Substitutions in a nanobody directed at FlbT

The surface this nanobody covers on FlbT, a bacterial repressor of flagellar biosynthesis, is a mostly helical face with an adjoining loop, where hydrophobic side chains lie among polar and charged ones. All structures here are predictions, and effects on binding are inferred from their computed scores, not measured.

Target sequence: MPLKLTLKPDEKVLIGTAVITNAGQKCEIIIQNTVPVVREKDIITAENADTIVKKIYHVILNMYVEPKNEPEYHEVYFKLVKELFNACPDQVVLAMIMEVSQKILEGNHYQALKKCKKLLNFEAELLANVPG

Starting nanobody: QVQLVESGGGLVQAGGSLRLSCAASGIPSDDHLMGWYRQAPGKERELVAGITVSGSYTYYADSVKGRFTISRDNAKNTVYLQMNSLKPEDTAVYYCAALELGEKVRMYWGQGTQVTVSS

Predicted structure:
């Protein structure tokens, strides 16, 4: 249950709904109870979610950090998943849809985020290799 | 009522073969994905192979590529997993799964069938 975080100077972290910045030297903090924790590098905002996969990741992030609103995010998630599969019917997409959806339906949104990162990486590789 | 009934598990020597079957009934939507997951003791359940309802797209985990084949008989509403060149690390409970992408999204599981591969 306790989670130890090492924070570099100026590093931001989302704890629950609070954005915390280390204004000083490198430090360690311990979060004693269970709350959502997201490092700055793992945050995609609504404004930055400009692809279907980034929108899926953002929606899962919202389920993780705001669990009381989870039913609304379920509907958005599954609409986006259907759009993704219809646009890109690929074996990698098939696998990720099944694995990520499994974790969401189990209520394990942290693991859903981790598996969805693989899909973000897949999309980034596709976009980096587009000619022209 | 949705039912997924697995059969075909058992004990087999390393290098042997087994064919798993999953008879599906009652899935409300034709818009669904089917697959096989496995869970070894002390490990998380992992996706092994997946297939679309049309059969046009399949997926295999790297650990089983070239040895396992997923297929579908739409007339029987049955999905198969042909497992060849079995290894002791393939030992697990194998679960048939369906992800329904209809009006509501639901995941259905079979009760599992044990596959044990002895050396």
């Amino acid at each position: 249950m306790p989670l130890k975080l090492t924070l570099k100077p100026d590093e931001k972290v989302l704890i629950g709904t609070a954005v915390i910045t280390n204004a000083g030297q490198k430090c360690e903090i311990i979060i004693q109870n269970t709350v959502p924790v997201v490092r700055e590098k793992d945050i995609i905002t609504a404004e930055n979610a400009d692809t279907i996969v980034k929108k899926i990741y953002h929606v899962i992030l919202n389920m993780y950090v705001e669990p009381k609103n989870e039913p609304e995010y379920h509907e958005v998630y599954f609409k986006l998943v259907k759009e993704l599969f219809n646009a890109c019917p690929d074996q990698v997409v098939l696998a990720m849809i099944m694995e990520v959806s499994q974790k969401i339906l189990e209520g394990n949104h942290y693991q859903a985020l981790k598996k969805c990162k693989k899909l973000l990486n897949f999309e980034a590789e596709l976009l980096a290799n587009v000619p022209g | 009522q949705v039912q997924l009934v697995e059969s075909g598990g058992g004990l087999v020597q390393a290098g042997g073969s087994l064919r798993l079957s999953c008879a599906a009934s009652g899935i409300p939507s034709d818009d669904h994905l089917m697959g096989w997951y496995r869970q070894a003791p002390g490990k998380e359940r992992e996706l092994v192979a997946g297939i679309t309802v049309s059969g046009s797209y399949t997926y295999y985990a790297d650990s089983v590529k070239g040895r396992f084949t997923i297929s579908r008989d739409n007339a029987k509403n049955t999905v198969y997993l042909q497992m060849n060149s079995l290894k002791p690390e393939d030992t697990a409970v194998y679960y048939c799964a369906a992800l329904e992408l209809g009006e509501k999204v639901r995941m259905y599981w079979g009760q599992g069938t044990q596959v044990t591969v002895s050396s």

Numbering is sequential along each chain, not by an antibody scheme. Substitutions are always in the binder, and residues with three-letter names are the target's unless assigned to the binder. Each variant is made from, and compared with, the best design so far.

What happens when CDR2, the second binding loop, takes threonine 52 to arginine and tyrosine 59 to lysine? The threonine touches Phe85, and the tyrosine lies across Gln91, Leu94 and Ala95. The variant is far inferior by the score and cannot be placed reliably on the target. Two positive charges may suit this largely nonpolar patch poorly.

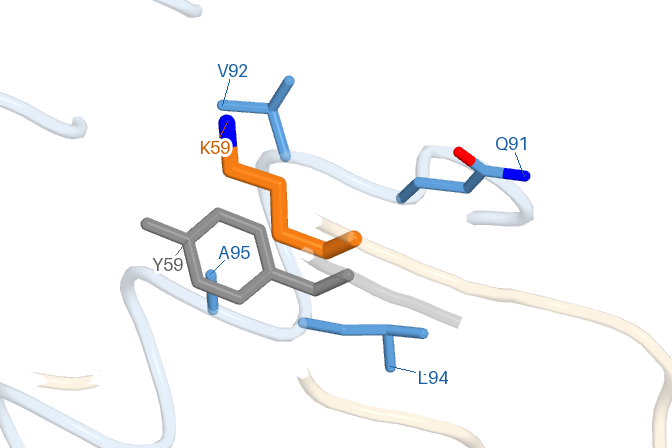
Tyrosine 59 to lysine near Gln91, Leu94 and Ala95, with the old side chain gray, the new one orange and target residues blue. Throughout, dashed lines are the polar contacts of just the one model drawn; some don't hold up in repeat predictions, and the text doesn't count them.

How does tyrosine 59 to tryptophan fare alongside leucine 101 to glutamate in CDR3? The tyrosine covers the same patch, while the leucine's backbone hydrogen-bonds to Lys82. The modelled interface deteriorates sharply. No dependable binding arrangement emerges, so either the larger ring or the new charge could be responsible.

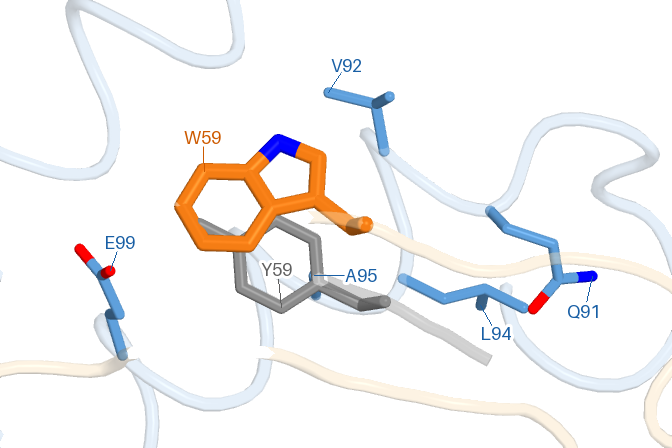
Tyrosine 59 to tryptophan near Gln91, Leu94 and Ala95.

What follows from leucine 99 to isoleucine and valine 105 to serine, both in CDR3? The leucine meets Ile97 and Ser101, and the valine meets Phe78. This variant is inferior by the score. The isoleucine trades Ile97 for Met98, while the serine stays against Phe78, probably a poor partner for a small polar side chain.

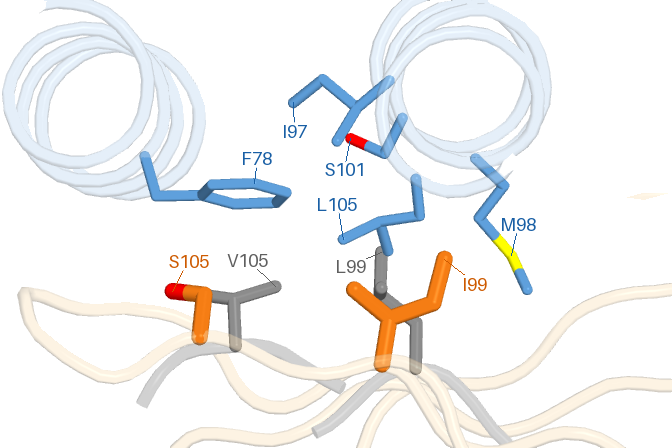
Leucine 99 to isoleucine and valine 105 to serine near Phe78, Ile97 and Ser101.

What about glutamate 103 to proline with valine 105 to isoleucine? The glutamate has no lasting contact, and the valine rests on Phe78. The modelled interface improves, and both substitutions are kept. The isoleucine reaches Tyr77 as well as Phe78, the proline grazes Glu75 and Phe78, and binder Asp31 gains a salt bridge to Lys82. Added hydrophobic contact, a stiffer loop or both may contribute.

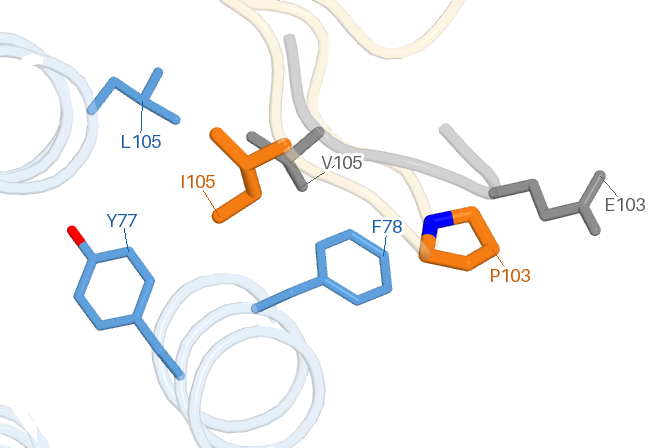
Valine 105 to isoleucine and glutamate 103 to proline near Tyr77 and Phe78.

How does the design respond to tyrosine 57 to isoleucine in CDR2 and lysine 104 to arginine in CDR3? The tyrosine touches Pro89, and the lysine has no regular partner. The result is superior by the score and becomes the best design so far. The isoleucine nestles among Phe85, Pro89, Asp90, Gln91 and Leu94. The arginine finds no stable contact, so the isoleucine's fit is the likelier explanation, though it is not tested alone.

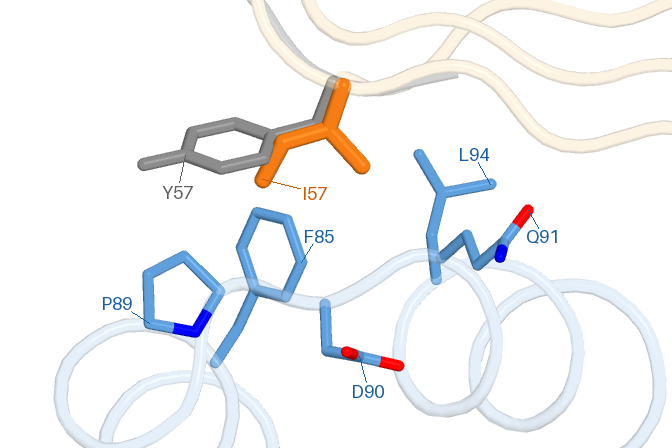
Tyrosine 57 to isoleucine near Phe85, Pro89 and Leu94.

What comes of tyrosine 59 to asparagine with methionine 107 to leucine in CDR3? Here the tyrosine contacts Ala95, and the methionine Gln102. The modelled interface deteriorates. Yet the asparagine touches Gln91, Leu94 and Ala95 and hydrogen-bonds to the Gln91 backbone, while the leucine retains Gln102. These contacts do not explain the decline.

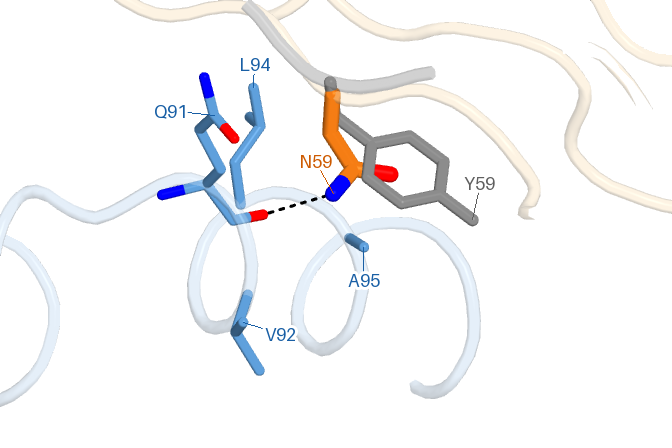
Tyrosine 59 to asparagine near Gln91, Leu94 and Ala95.

What if CDR1 takes proline 28 to threonine and methionine 34 to leucine, while CDR3 takes glycine 102 to serine and proline 103 to glutamate? Position 28 has no lasting contact, the methionine brushes Met98, the glycine Phe78, and the CDR3 proline His74, Glu75 and Phe78. The variant is comparable by the score and is not kept. The new residues touch the target lightly at most, which may be why.

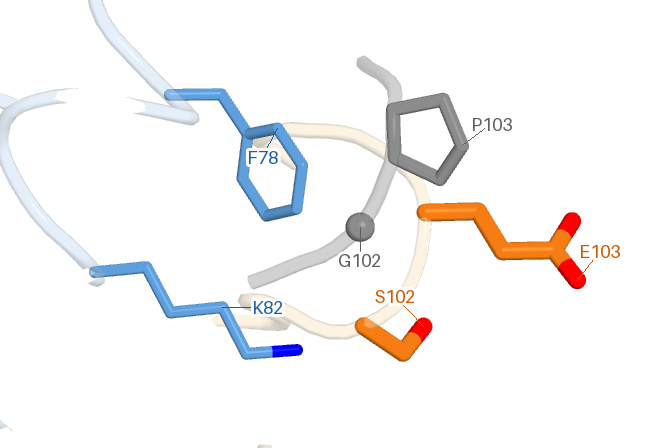
Proline 103 to glutamate and glycine 102 to serine near Phe78 and Lys82.

What is the effect of leucine 33 to serine in CDR1 with leucine 101 to alanine? The first leucine sits against Ile97 and Met98, the second against Phe78. The modelled interface deteriorates greatly. The serine only skims Leu94, although the alanine still meets Phe78. Shortening both side chains probably leaves hydrophobic surface poorly covered.

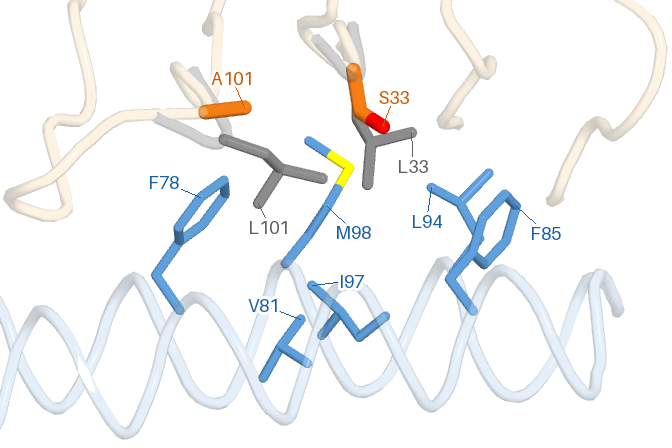
Leucine 33 to serine and leucine 101 to alanine near Phe78, Ile97 and Met98.

How do glycine 35 to serine in CDR1 and glycine 50 to leucine in CDR2 fare? Both glycines lightly touch Met98, and the second also Leu94. By the score, the variant is inferior. The leucine gains Leu94 and Ala95, but binder Thr52 loses Phe85 and binder Leu99 loses Ile97, suggesting that added bulk displaces neighbouring contacts.

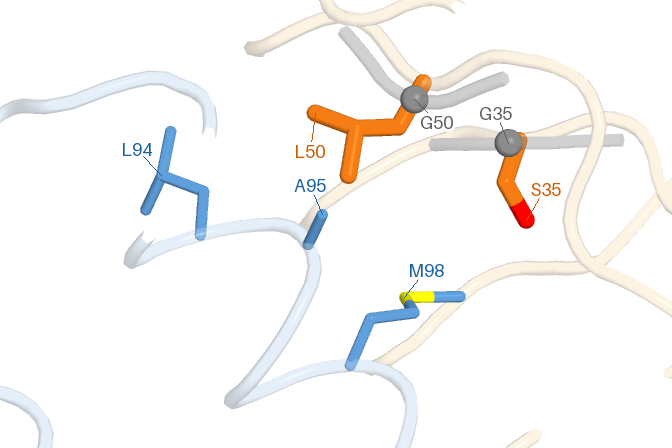
Glycine 50 to leucine and glycine 35 to serine near Leu94, Ala95 and Met98.

What happens when aspartate 31 to asparagine in CDR1 joins proline 28 to threonine, methionine 34 to leucine and glycine 102 to serine? The aspartate pairs with Lys82, while the others make little or no contact. The modelled interface improves, and all four are carried forward. The asparagine and serine lie against Phe78, the serine hydrogen-bonds to Glu75, and binder Asp30 takes over the salt bridge. Since three of these substitutions appeared earlier without benefit, the gain may depend on the asparagine, on retaining binder Pro103, or on both.

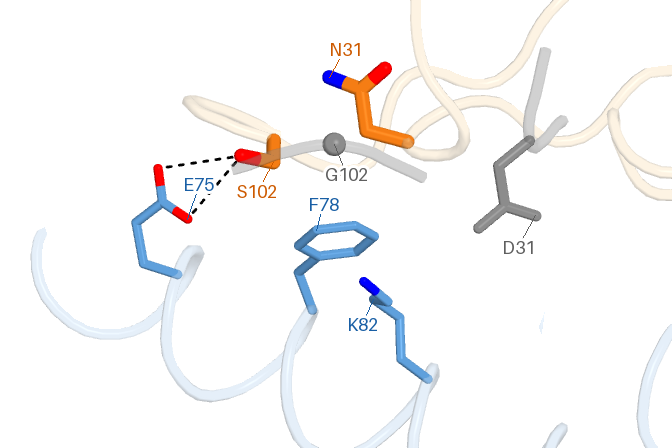
Glycine 102 to serine and aspartate 31 to asparagine near Glu75, Phe78 and Lys82.

Where does returning asparagine 31 to aspartate lead, together with isoleucine 57 to phenylalanine? The asparagine touches Phe78, and the isoleucine Phe85, Pro89, Asp90 and Leu94. The variant is markedly inferior by the score. The aspartate reclaims Lys82 from binder Asp30, and the hydrogen bond to Glu75 disappears. Like the original tyrosine, the phenylalanine reaches only Pro89, suggesting that rings fit poorly here.

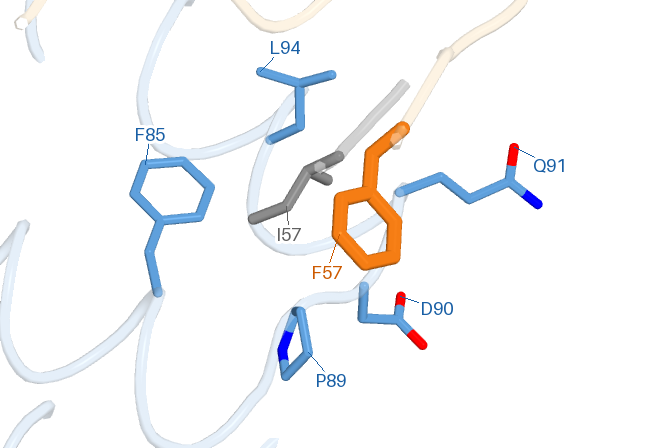
Isoleucine 57 to phenylalanine near Phe85, Pro89 and Leu94.

What do aspartate 30 to threonine and leucine 99 to phenylalanine bring? The aspartate forms the salt bridge to Lys82, and the leucine contacts Met98 and Ser101. The modelled interface deteriorates severely. The salt bridge is gone, and the ring reaches Gln102, which loses its hydrogen bond to binder Tyr37 in the framework. Either lost charge pairing or crowding could account for this.

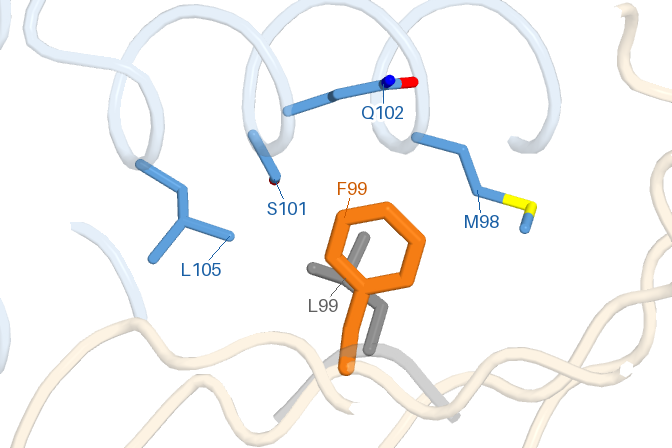
Leucine 99 to phenylalanine near Met98, Ser101 and Gln102.

How does tyrosine 59 to arginine combine with arginine 104 to serine? The tyrosine spans Gln91, Leu94 and Ala95, and binder Arg104 now rests on Pro71 and His74. The result is far inferior by the score. With no trustworthy placement of the binder, the cause is uncertain, though both ends of the interface may be disturbed.

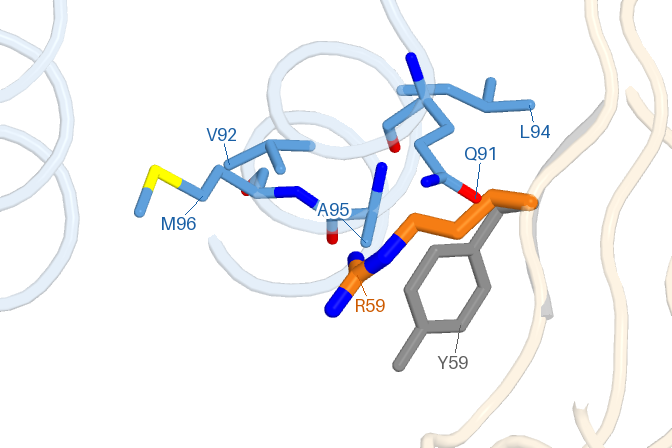
Tyrosine 59 to arginine, overlaid on the earlier design's pose, near Gln91, Leu94 and Ala95.

What about isoleucine 51 to tyrosine in CDR2 with isoleucine 105 to leucine? The first grazes Leu94, while the second contacts His74, Tyr77, Ser101, Ile104 and Leu105. The modelled interface holds roughly level, and neither substitution is kept. The tyrosine remains marginal and the leucine retains Tyr77 and Leu105. New polar framework contacts with Met98, Gln102 and Lys103 may offset the losses.

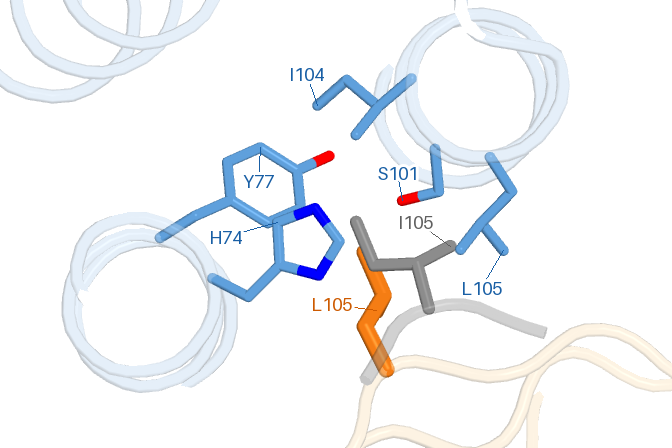
Isoleucine 105 to leucine near His74, Tyr77 and Leu105.

What results from threonine 58 to glutamine in CDR2 and arginine 104 to tryptophan? The threonine brushes Gln91 and Leu94, and the arginine lies on Pro71 and His74. This variant is inferior by the score. Both replacements keep the same partners, so the contacts offer no explanation.

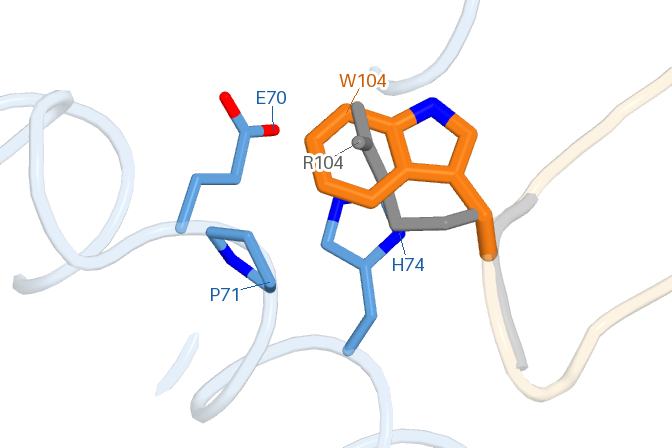
Arginine 104 to tryptophan near Glu70, Pro71 and His74.

How does the design take leucine 34 to glutamate with arginine 106 to threonine in CDR3? The old residues make only glancing contact with Met98 and Leu105, respectively. The score is essentially unchanged, and the best design so far stands. The replacements touch just as lightly, which probably explains the tolerance.

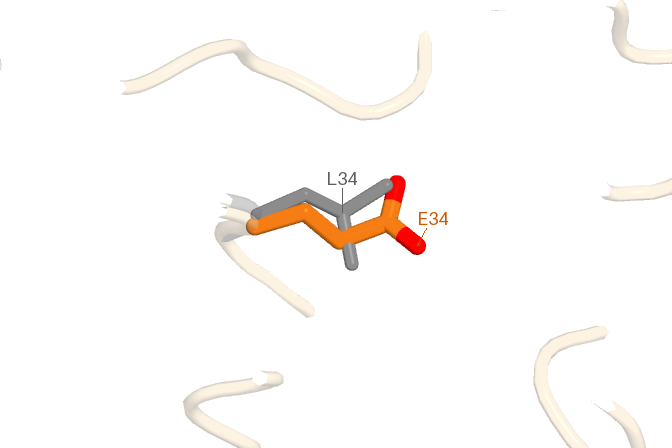
Leucine 34 to glutamate, with no target residue close enough to draw.

What happens with tyrosine 59 to lysine and arginine 106 to lysine? The tyrosine covers Gln91, Leu94 and Ala95, and the arginine skims Leu105. The modelled interface deteriorates steeply, although both lysines keep those partners. Because position 106 tolerated threonine, losing the tyrosine is the likelier cause, with a flexible charged chain perhaps a poor substitute for its flat ring.

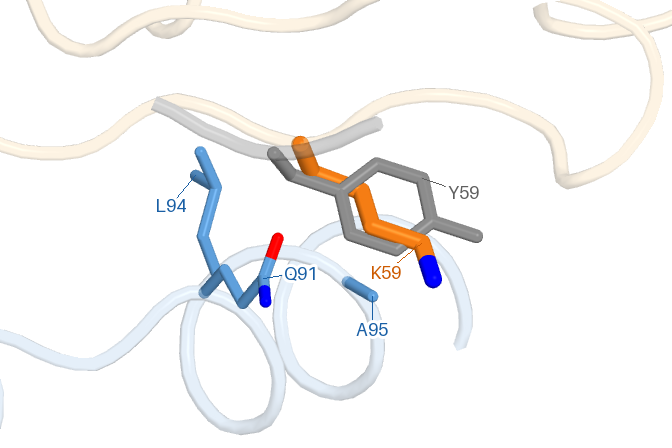
Tyrosine 59 to lysine near Gln91, Leu94 and Ala95.

The best design overall carries proline 28 to threonine, aspartate 31 to asparagine, methionine 34 to leucine, tyrosine 57 to isoleucine, glycine 102 to serine, glutamate 103 to proline, lysine 104 to arginine and valine 105 to isoleucine. It is far superior to the start by the score, and its interface is predicted with confidence.

Final sequence: QVQLVESGGGLVQAGGSLRLSCAASGITSDNHLLGWYRQAPGKERELVAGITVSGSITYYADSVKGRFTISRDNAKNTVYLQMNSLKPEDTAVYYCAALELSPRIRMYWGQGTQVTVSS

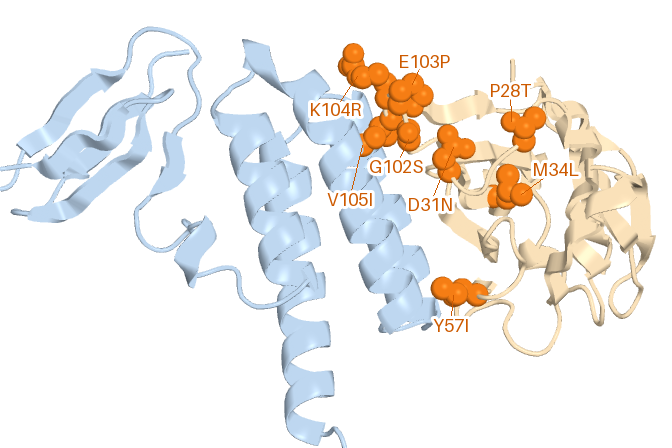
The final complex, with the target pale blue, the binder pale orange and substituted side chains as orange spheres.

Against this face of FlbT, the predictions favor medium-sized aliphatic side chains over the hydrophobic surface: binder Leu33 on Phe85, Leu94 and Met98, binder Ile57 beside Pro89, binder Leu99 on Met98, binder Leu101 on Phe78, and binder Ile105 against Tyr77 and Leu105. They also favor binder Tyr59, since every variant replacing it is inferior by the score. Around this core, the preferred design pairs binder Asp30 with Lys82, binder Ser102 with Glu75 and binder Tyr37 with Gln102, and lays binder Arg104 over Pro71 and His74.

The predictions disfavor aromatic rings at binder positions 57 and 99, small polar residues at 33 and 105, positive charge at 59, and added bulk at 35 and 50 together. Because substitutions always came in combination, each single-position preference remains an inference.